Client: Which surface of the target does this nanobody cover?

Consultant: Mostly a stretch of β-strands, along with neighbouring helix and loop residues, on a dTTP/UTP pyrophosphatase from the Terrabacteria group.

Client: Here is the target sequence: MLILASSSPRRQLLLKKVVEDFSIRVPDYDERSLHLPPESLALEESKMKAYAVFSLHPQDEVLACDTTVVLKGEVLGKPKSEEDAIAMLLRESGQWQTVLSGYTYLRKGKEISRTVATKVLFNPLSEEQIREYVATKKPLDKAGAYGIQDDYPLIASIQGSFDNVMGLPTEALIKHVKPFLRTK

And the starting nanobody: QVQLQESGGGSVQAGGSLKLSCAASGRTVDDLAMGWFRQAPGQDREFVATIFIGDITRYADSVKGRFTISRDNAKNTGYLQMNSLKPEDTAVYYCAAADGEADVDPDGYDYWGQGTQVTVSS

The predicted pose of the binder on its target:
């Protein structure tokens, strides 16, 4: 049985593009415990989540993912407040940023762990537009204070994978993980 | 289809420097993740450095602070600047590229060059 080691509803929906059936386990792991540079953080978080679930389910297949937003070398986490979200979006307005997802697939005798990068260009956004978006509360639980799937015209262009920006690089999983799955 | 051609290898004394080049054709390098790997005789291919789409970089611990990966989109070329070279850096160096997926895992790279020899004498 494939286990998705995630609490993310978006990752659950996206994983259906890769496999028909899977179960969900929320990893017993503090996601804020690692202090790593942007190039390593998502990958190592994905490993920690996967191992947390796999240690309890060593007979199963486990998939985990973690996603970070990087703007000019800085990781943009979840905003601390509405004011923080507004400040974050003002910095992202009109700028290219990089979304890095790390994914880790584990089963007995097999580990695949890789990073997927996607470039995202934000539309120029006025402070009024940003305040309107933040008022919806949608950005408050998301890295970079935005969700590409939100009904707001935030993004001008993507170079890479839309699904990666949503939080699960389904194209990479189909290419590199699906061939090794026991679960169909 | 992407083709990669390394150049800039050679022999150098310990403490010296070399700059490797990786000329790409078929695609622009700004659409690719690029990596450098090396292989010494009798050893497995070892990760050296990667540059992601978006120009975020990662280095093996053994080369961090001494090597710099970069690219020049106008010349469609990736680079590996190697400073403070040591005899243990002696290897064949390979350039690699992938569509958005890169890291330390060589199996994640779709395109490979033929390699260029670097020899560091003590």

Consultant: Numbering runs sequentially along each chain, not by an antibody scheme. All the structures and binding outcomes we discuss are computed, and none is measured.

Client: Each candidate mutates the best nanobody so far, the incumbent. Is R58K neutral for binding?

Consultant: No, it's predicted to be beneficial, and it becomes the incumbent. In CDR2, arginine lies against target E39, while lysine touches both E39 and S40. Binder D105 also gains packing against target R114. Lysine keeps the positive charge beside a glutamate, and its slimmer tip may fit this target loop better.

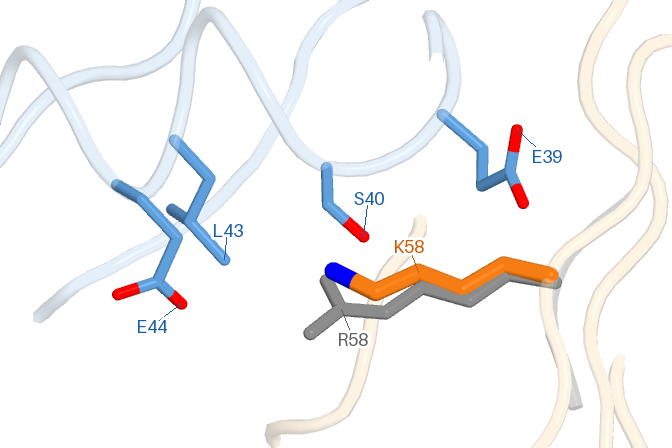
R58K near target E39 and S40, with the old side chain gray, the new one orange and target residues blue. Each close-up shows one of several predicted models, with close polar atoms joined by dashes; the text follows the consensus of the predictions, so the two can differ.

Client: Does A33T damage binding?

Consultant: It does; predicted binding suffers badly. This CDR1 alanine has no steady target contact, yet with threonine the nanobody cannot be placed reliably. Contacts don't explain that, though a branched side chain might disturb the loop's footing.

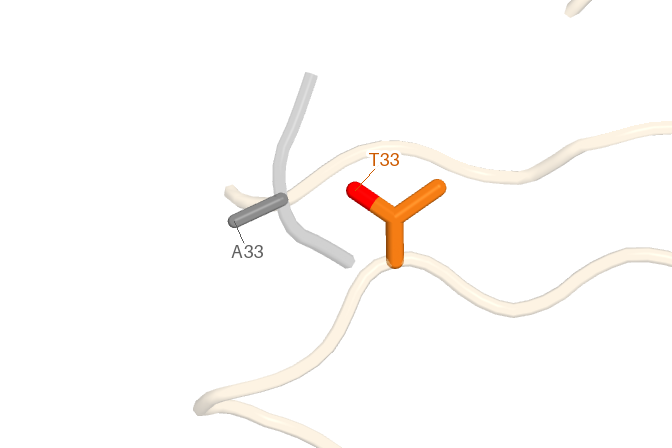
A33T, with no target residue close enough to draw.

Client: Is binding preserved, improved or reduced following F52V?

Consultant: Greatly reduced, in the prediction. The CDR2 phenylalanine rests on target E39, T115 and A117, and the valine variant has no dependable binding mode. Valine is probably too small to cover the surface that the ring spans.

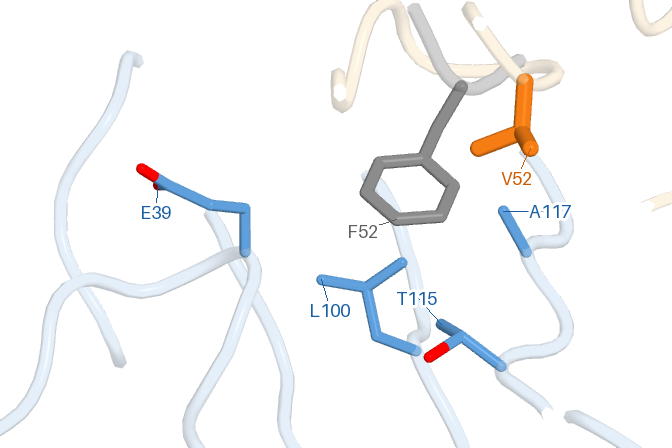
F52V beside target E39, L100, T115 and A117.

Client: How does the D107W candidate bind compared with the incumbent?

Consultant: It's expected to bind far more weakly. The CDR3 aspartate only grazes target R114 and H176, and with tryptophan no convincing complex emerges. The bulky ring may be hard to accommodate, or the negative charge near an arginine may be missed.

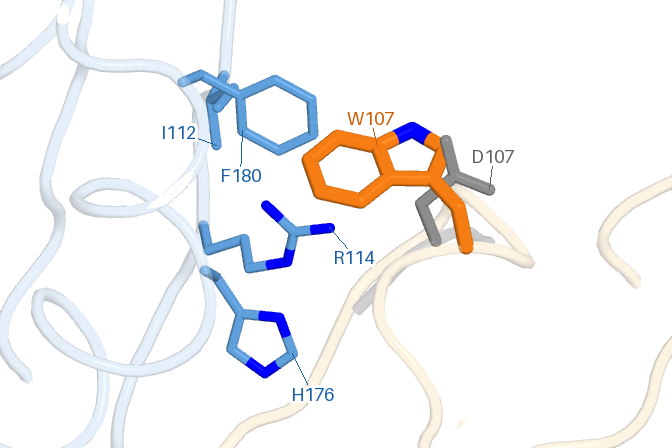
D107W with target I112, R114, H176 and F180.

Client: Is G54V a neutral mutation?

Consultant: No, it's predicted to be highly detrimental. This CDR2 glycine brushes target T98 and K119, and valine leaves the nanobody's placement uncertain. There may be little room here, or the loop may need a backbone shape that glycine adopts most easily.

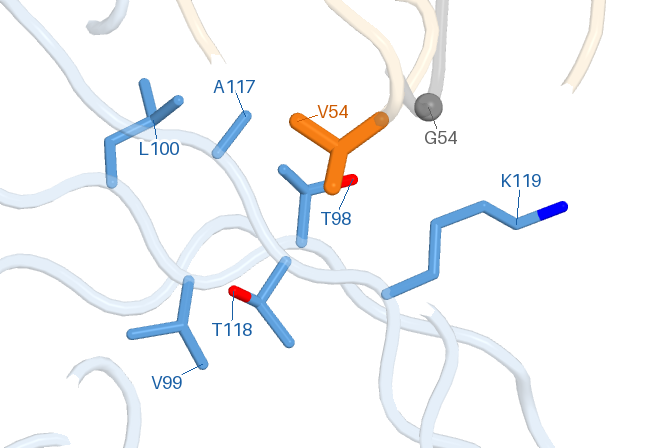
G54V laid onto the earlier design's pose, near target T98, L100, A117 and K119.

Client: Assess whether D30S and K58F together damage binding.

Consultant: They do; modelled binding suffers severely. In CDR1, the D30 backbone hydrogen-bonds to target Q159, while binder K58 meets target E39 and S40. The double mutant finds no reliable position. Phenylalanine seems a poor partner for that polar patch, but either mutation could be responsible.

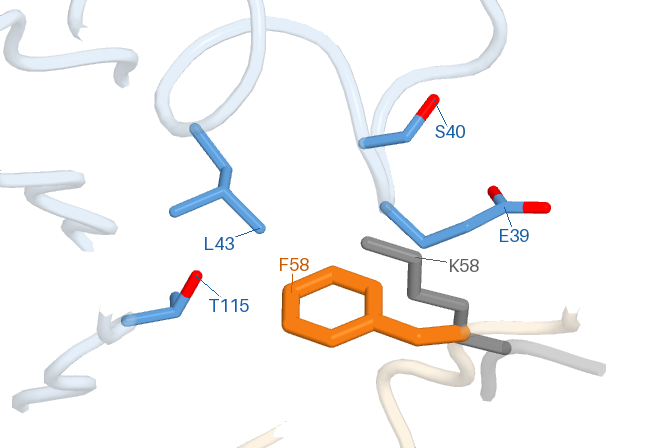
K58F near target E39, S40, L43 and T115.

Client: Does A102G preserve, improve or reduce binding?

Consultant: It improves predicted binding, and joins R58K in the incumbent. Both alanine and glycine at this CDR3 position form a backbone-to-backbone hydrogen bond with target T115. Binder E101 loses its salt bridge to target R114, so the contacts don't account for the gain. Perhaps glycine lets the loop settle along the strand with less strain.

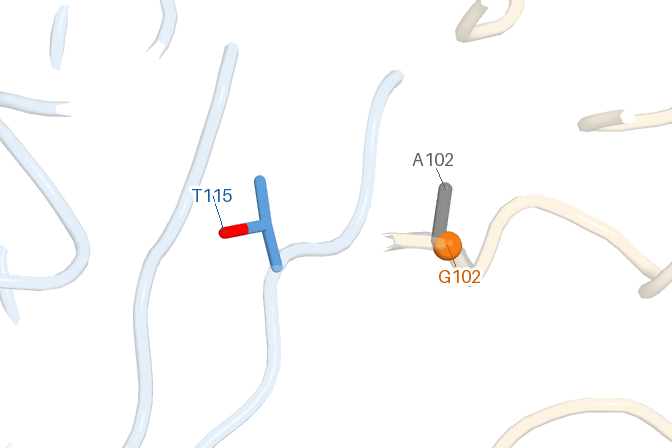
A102G beside target T115.

Client: Describe how the D107E candidate compares with that incumbent.

Consultant: It's predicted to bind about equally well, so aspartate stays. Glutamate makes the same glancing contact with target R114 and H176. Set beside the tryptophan result, this suggests the position accepts a little extra length when the acid is kept.

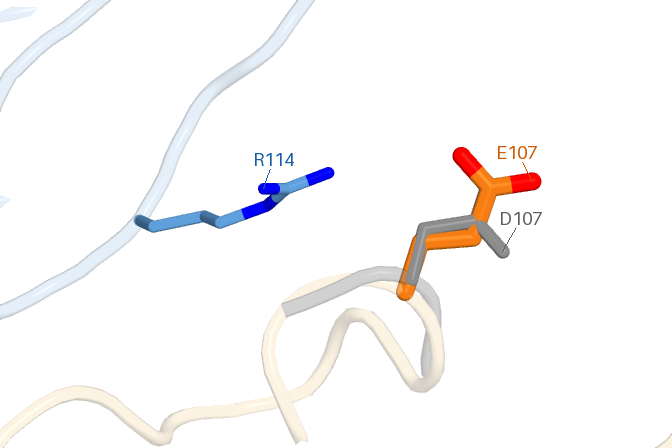
D107E near target R114.

Client: Is I53L with V104I neutral as far as binding goes?

Consultant: Yes, the computed effect is about neutral, and the pair isn't adopted. In CDR2, leucine sits against target A117 and K119 as isoleucine does. Position 104 in CDR3 has no lasting target contact either way. Binder E101 regains its salt bridge to target R114 but loses contact with target A172, possibly an even trade.

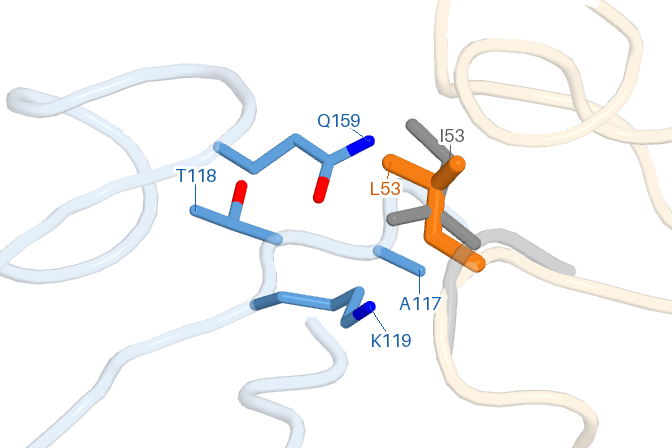
I53L with target A117, T118, K119 and Q159.

Client: Does D31E harm binding?

Consultant: It doesn't; predicted binding is stable, and the incumbent stands. The CDR1 aspartate hydrogen-bonds to target Q159, whereas the longer glutamate finds no steady partner. That bond apparently contributes little.

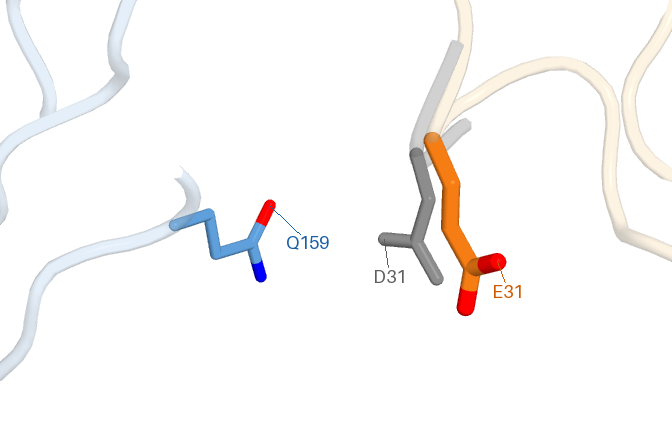
D31E near target Q159.

Client: After D105Q, is binding preserved, improved or reduced?

Consultant: Sharply reduced, by prediction. In CDR3, D105 lies against target R114 and forms a salt bridge with it, while uncharged glutamine merely skims target S113. Binder D107 picks up a bridge to R114, but binder G102 loses its backbone bond to target T115. The original charge pair may hold the loop in line with the strand in a way the substitute cannot.

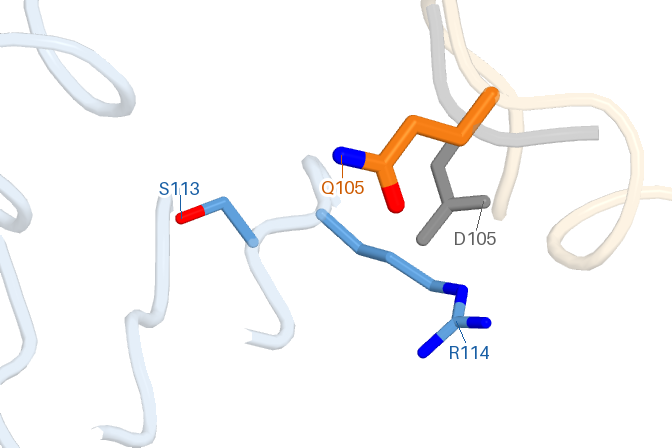
D105Q beside target S113 and R114.

Client: How does the G54A candidate bind relative to the incumbent?

Consultant: Much more weakly, as modelled. Glycine's light touch on target T98 and K119 gives way to an uncertain binding mode. Alanine adds only a methyl group, so the trouble with valine probably goes beyond its branching.

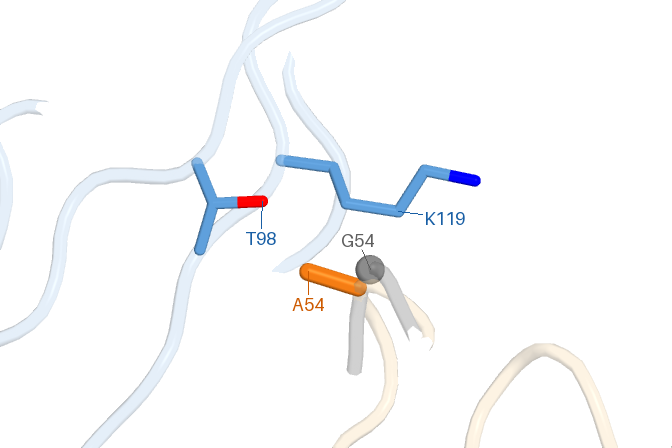
G54A near target T98 and K119.

Client: Is combining I53L with A98S a neutral change?

Consultant: No, it's predicted to be beneficial, and both mutations enter the incumbent. Leucine keeps the contacts with target A117 and K119 and now reaches target Q159. Neither alanine nor serine at CDR3 position 98 steadily touches the target. Binder E101 gains packing and a salt bridge with target R114, giving up target A172. Since I53L is neutral alongside V104I, serine may help by shaping the loop, but no candidate isolates either mutation.

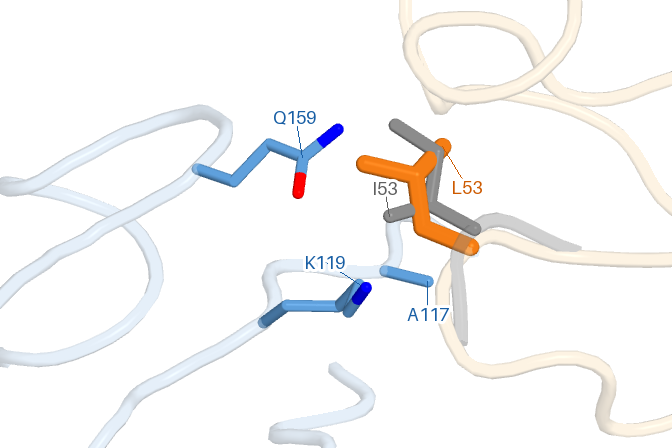
I53L beside target A117, K119 and Q159.

Client: Assess whether G54L damages binding.

Consultant: It does; expected binding falls steeply. Glycine sits just within reach of target T98 and K119, and leucine yields no trustworthy complex. As with alanine and valine, crowding or backbone strain could be the cause.

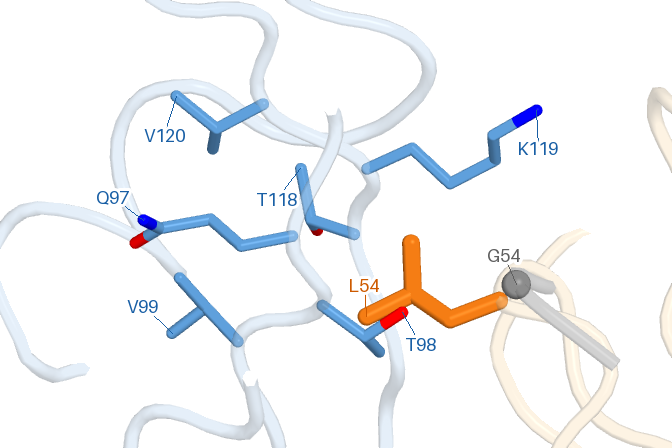
G54L laid onto the earlier design's pose, near target T98, V99, T118 and K119.

Client: Do D30S and F52R together preserve, improve or reduce binding?

Consultant: They greatly reduce predicted binding. In the incumbent, D30 forms a salt bridge with target K119 and hydrogen bonds with target Q159, while F52 covers target T115 and A117. The candidate has no well-defined docking. Serine removes a complementary charge and arginine puts a charge where a nonpolar ring fits, but their effects can't be separated.

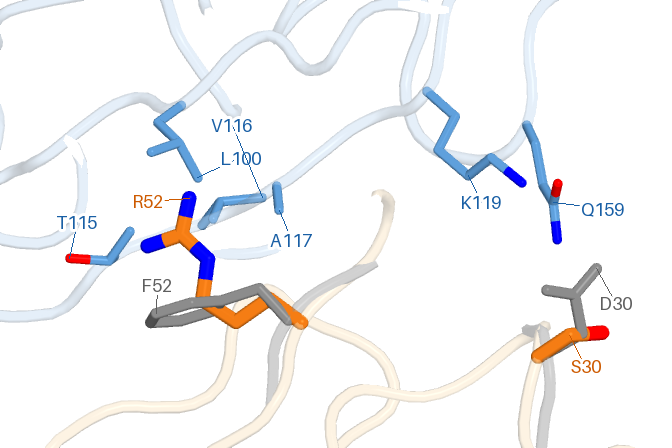
F52R and D30S laid onto the earlier design's pose, with target T115, A117, K119 and Q159.

Client: Describe how a candidate with K58T and G100F binds compared with the incumbent.

Consultant: It's predicted to bind far more weakly. Threonine touches target E39 as lysine does. In CDR3, phenylalanine gains packing against target V116, E171 and A172, but glycine's backbone bond to target A117 is gone. Binder E101 gains contact with target A172, while binder D103 and D105 lose packing against target T115 and R114 respectively. The ring may pry the loop off the strand, although the charge lost at 58 could also matter.

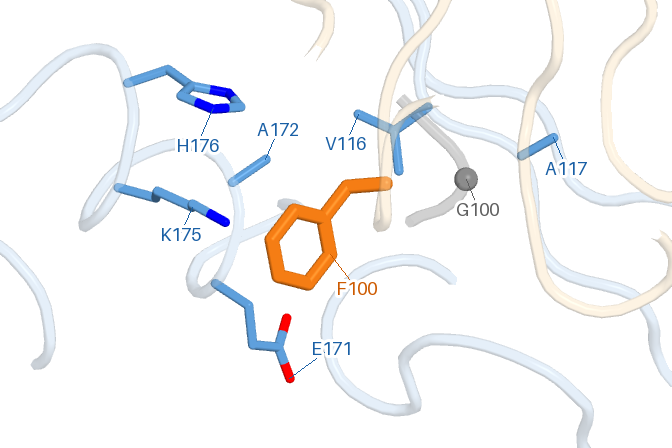
G100F among target V116, A117, E171 and A172.

Client: Which design comes out best overall?

Consultant: The one carrying R58K, A102G, I53L and A98S. It's predicted to bind far better than the starting nanobody, with a confidently modelled interface.

Its sequence is: QVQLQESGGGSVQAGGSLKLSCAASGRTVDDLAMGWFRQAPGQDREFVATIFLGDITKYADSVKGRFTISRDNAKNTGYLQMNSLKPEDTAVYYCAASDGEGDVDPDGYDYWGQGTQVTVSS

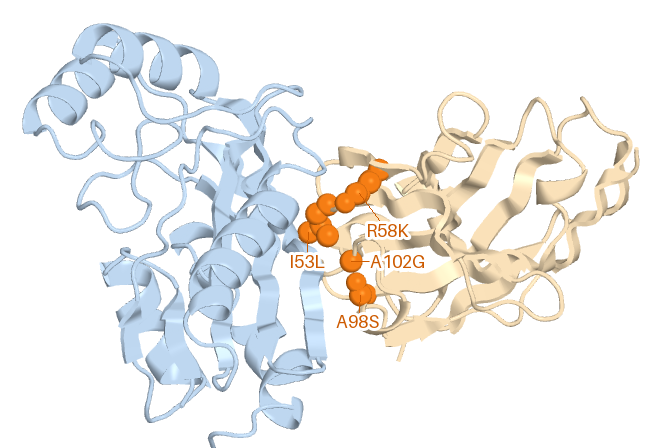
The whole final complex, with the target pale blue, the binder pale orange and side chains that differ from the start as orange spheres.

Client: So what does this target want from a binder?

Consultant: The predictions favor a CDR3 that lies along the target strand, with glycines at 100 and 102 bonding through their backbones to target A117 and T115. Around them, acidic side chains meet a basic and polar surface. Binder E101 and D105 pair with target R114, E101 also bonds to target Y103 and H176, binder D103 bonds to target T115, and binder D99 and D110 pair with target K175. Of these acids, only D105 is tested by mutation.

In CDR2 they favor an aromatic ring at 52 over target T115 and A117, aliphatic side chains at 53 and 56, and lysine at 58 beside target E39. Leucine at 53 is favored in company with serine at 98. In CDR1, D30 engages target K119 and Q159, while the hydrogen bond from D31 looks dispensable.

The predictions argue against adding a side chain at binder position 54, shrinking F52 or removing the charge of D105. They also disfavor threonine at 33, tryptophan at 107 and, at least alongside K58T, phenylalanine at 100. Positions 33, 54 and 107 hardly meet the target, so avoid assuming that a residue with little contact is free to change.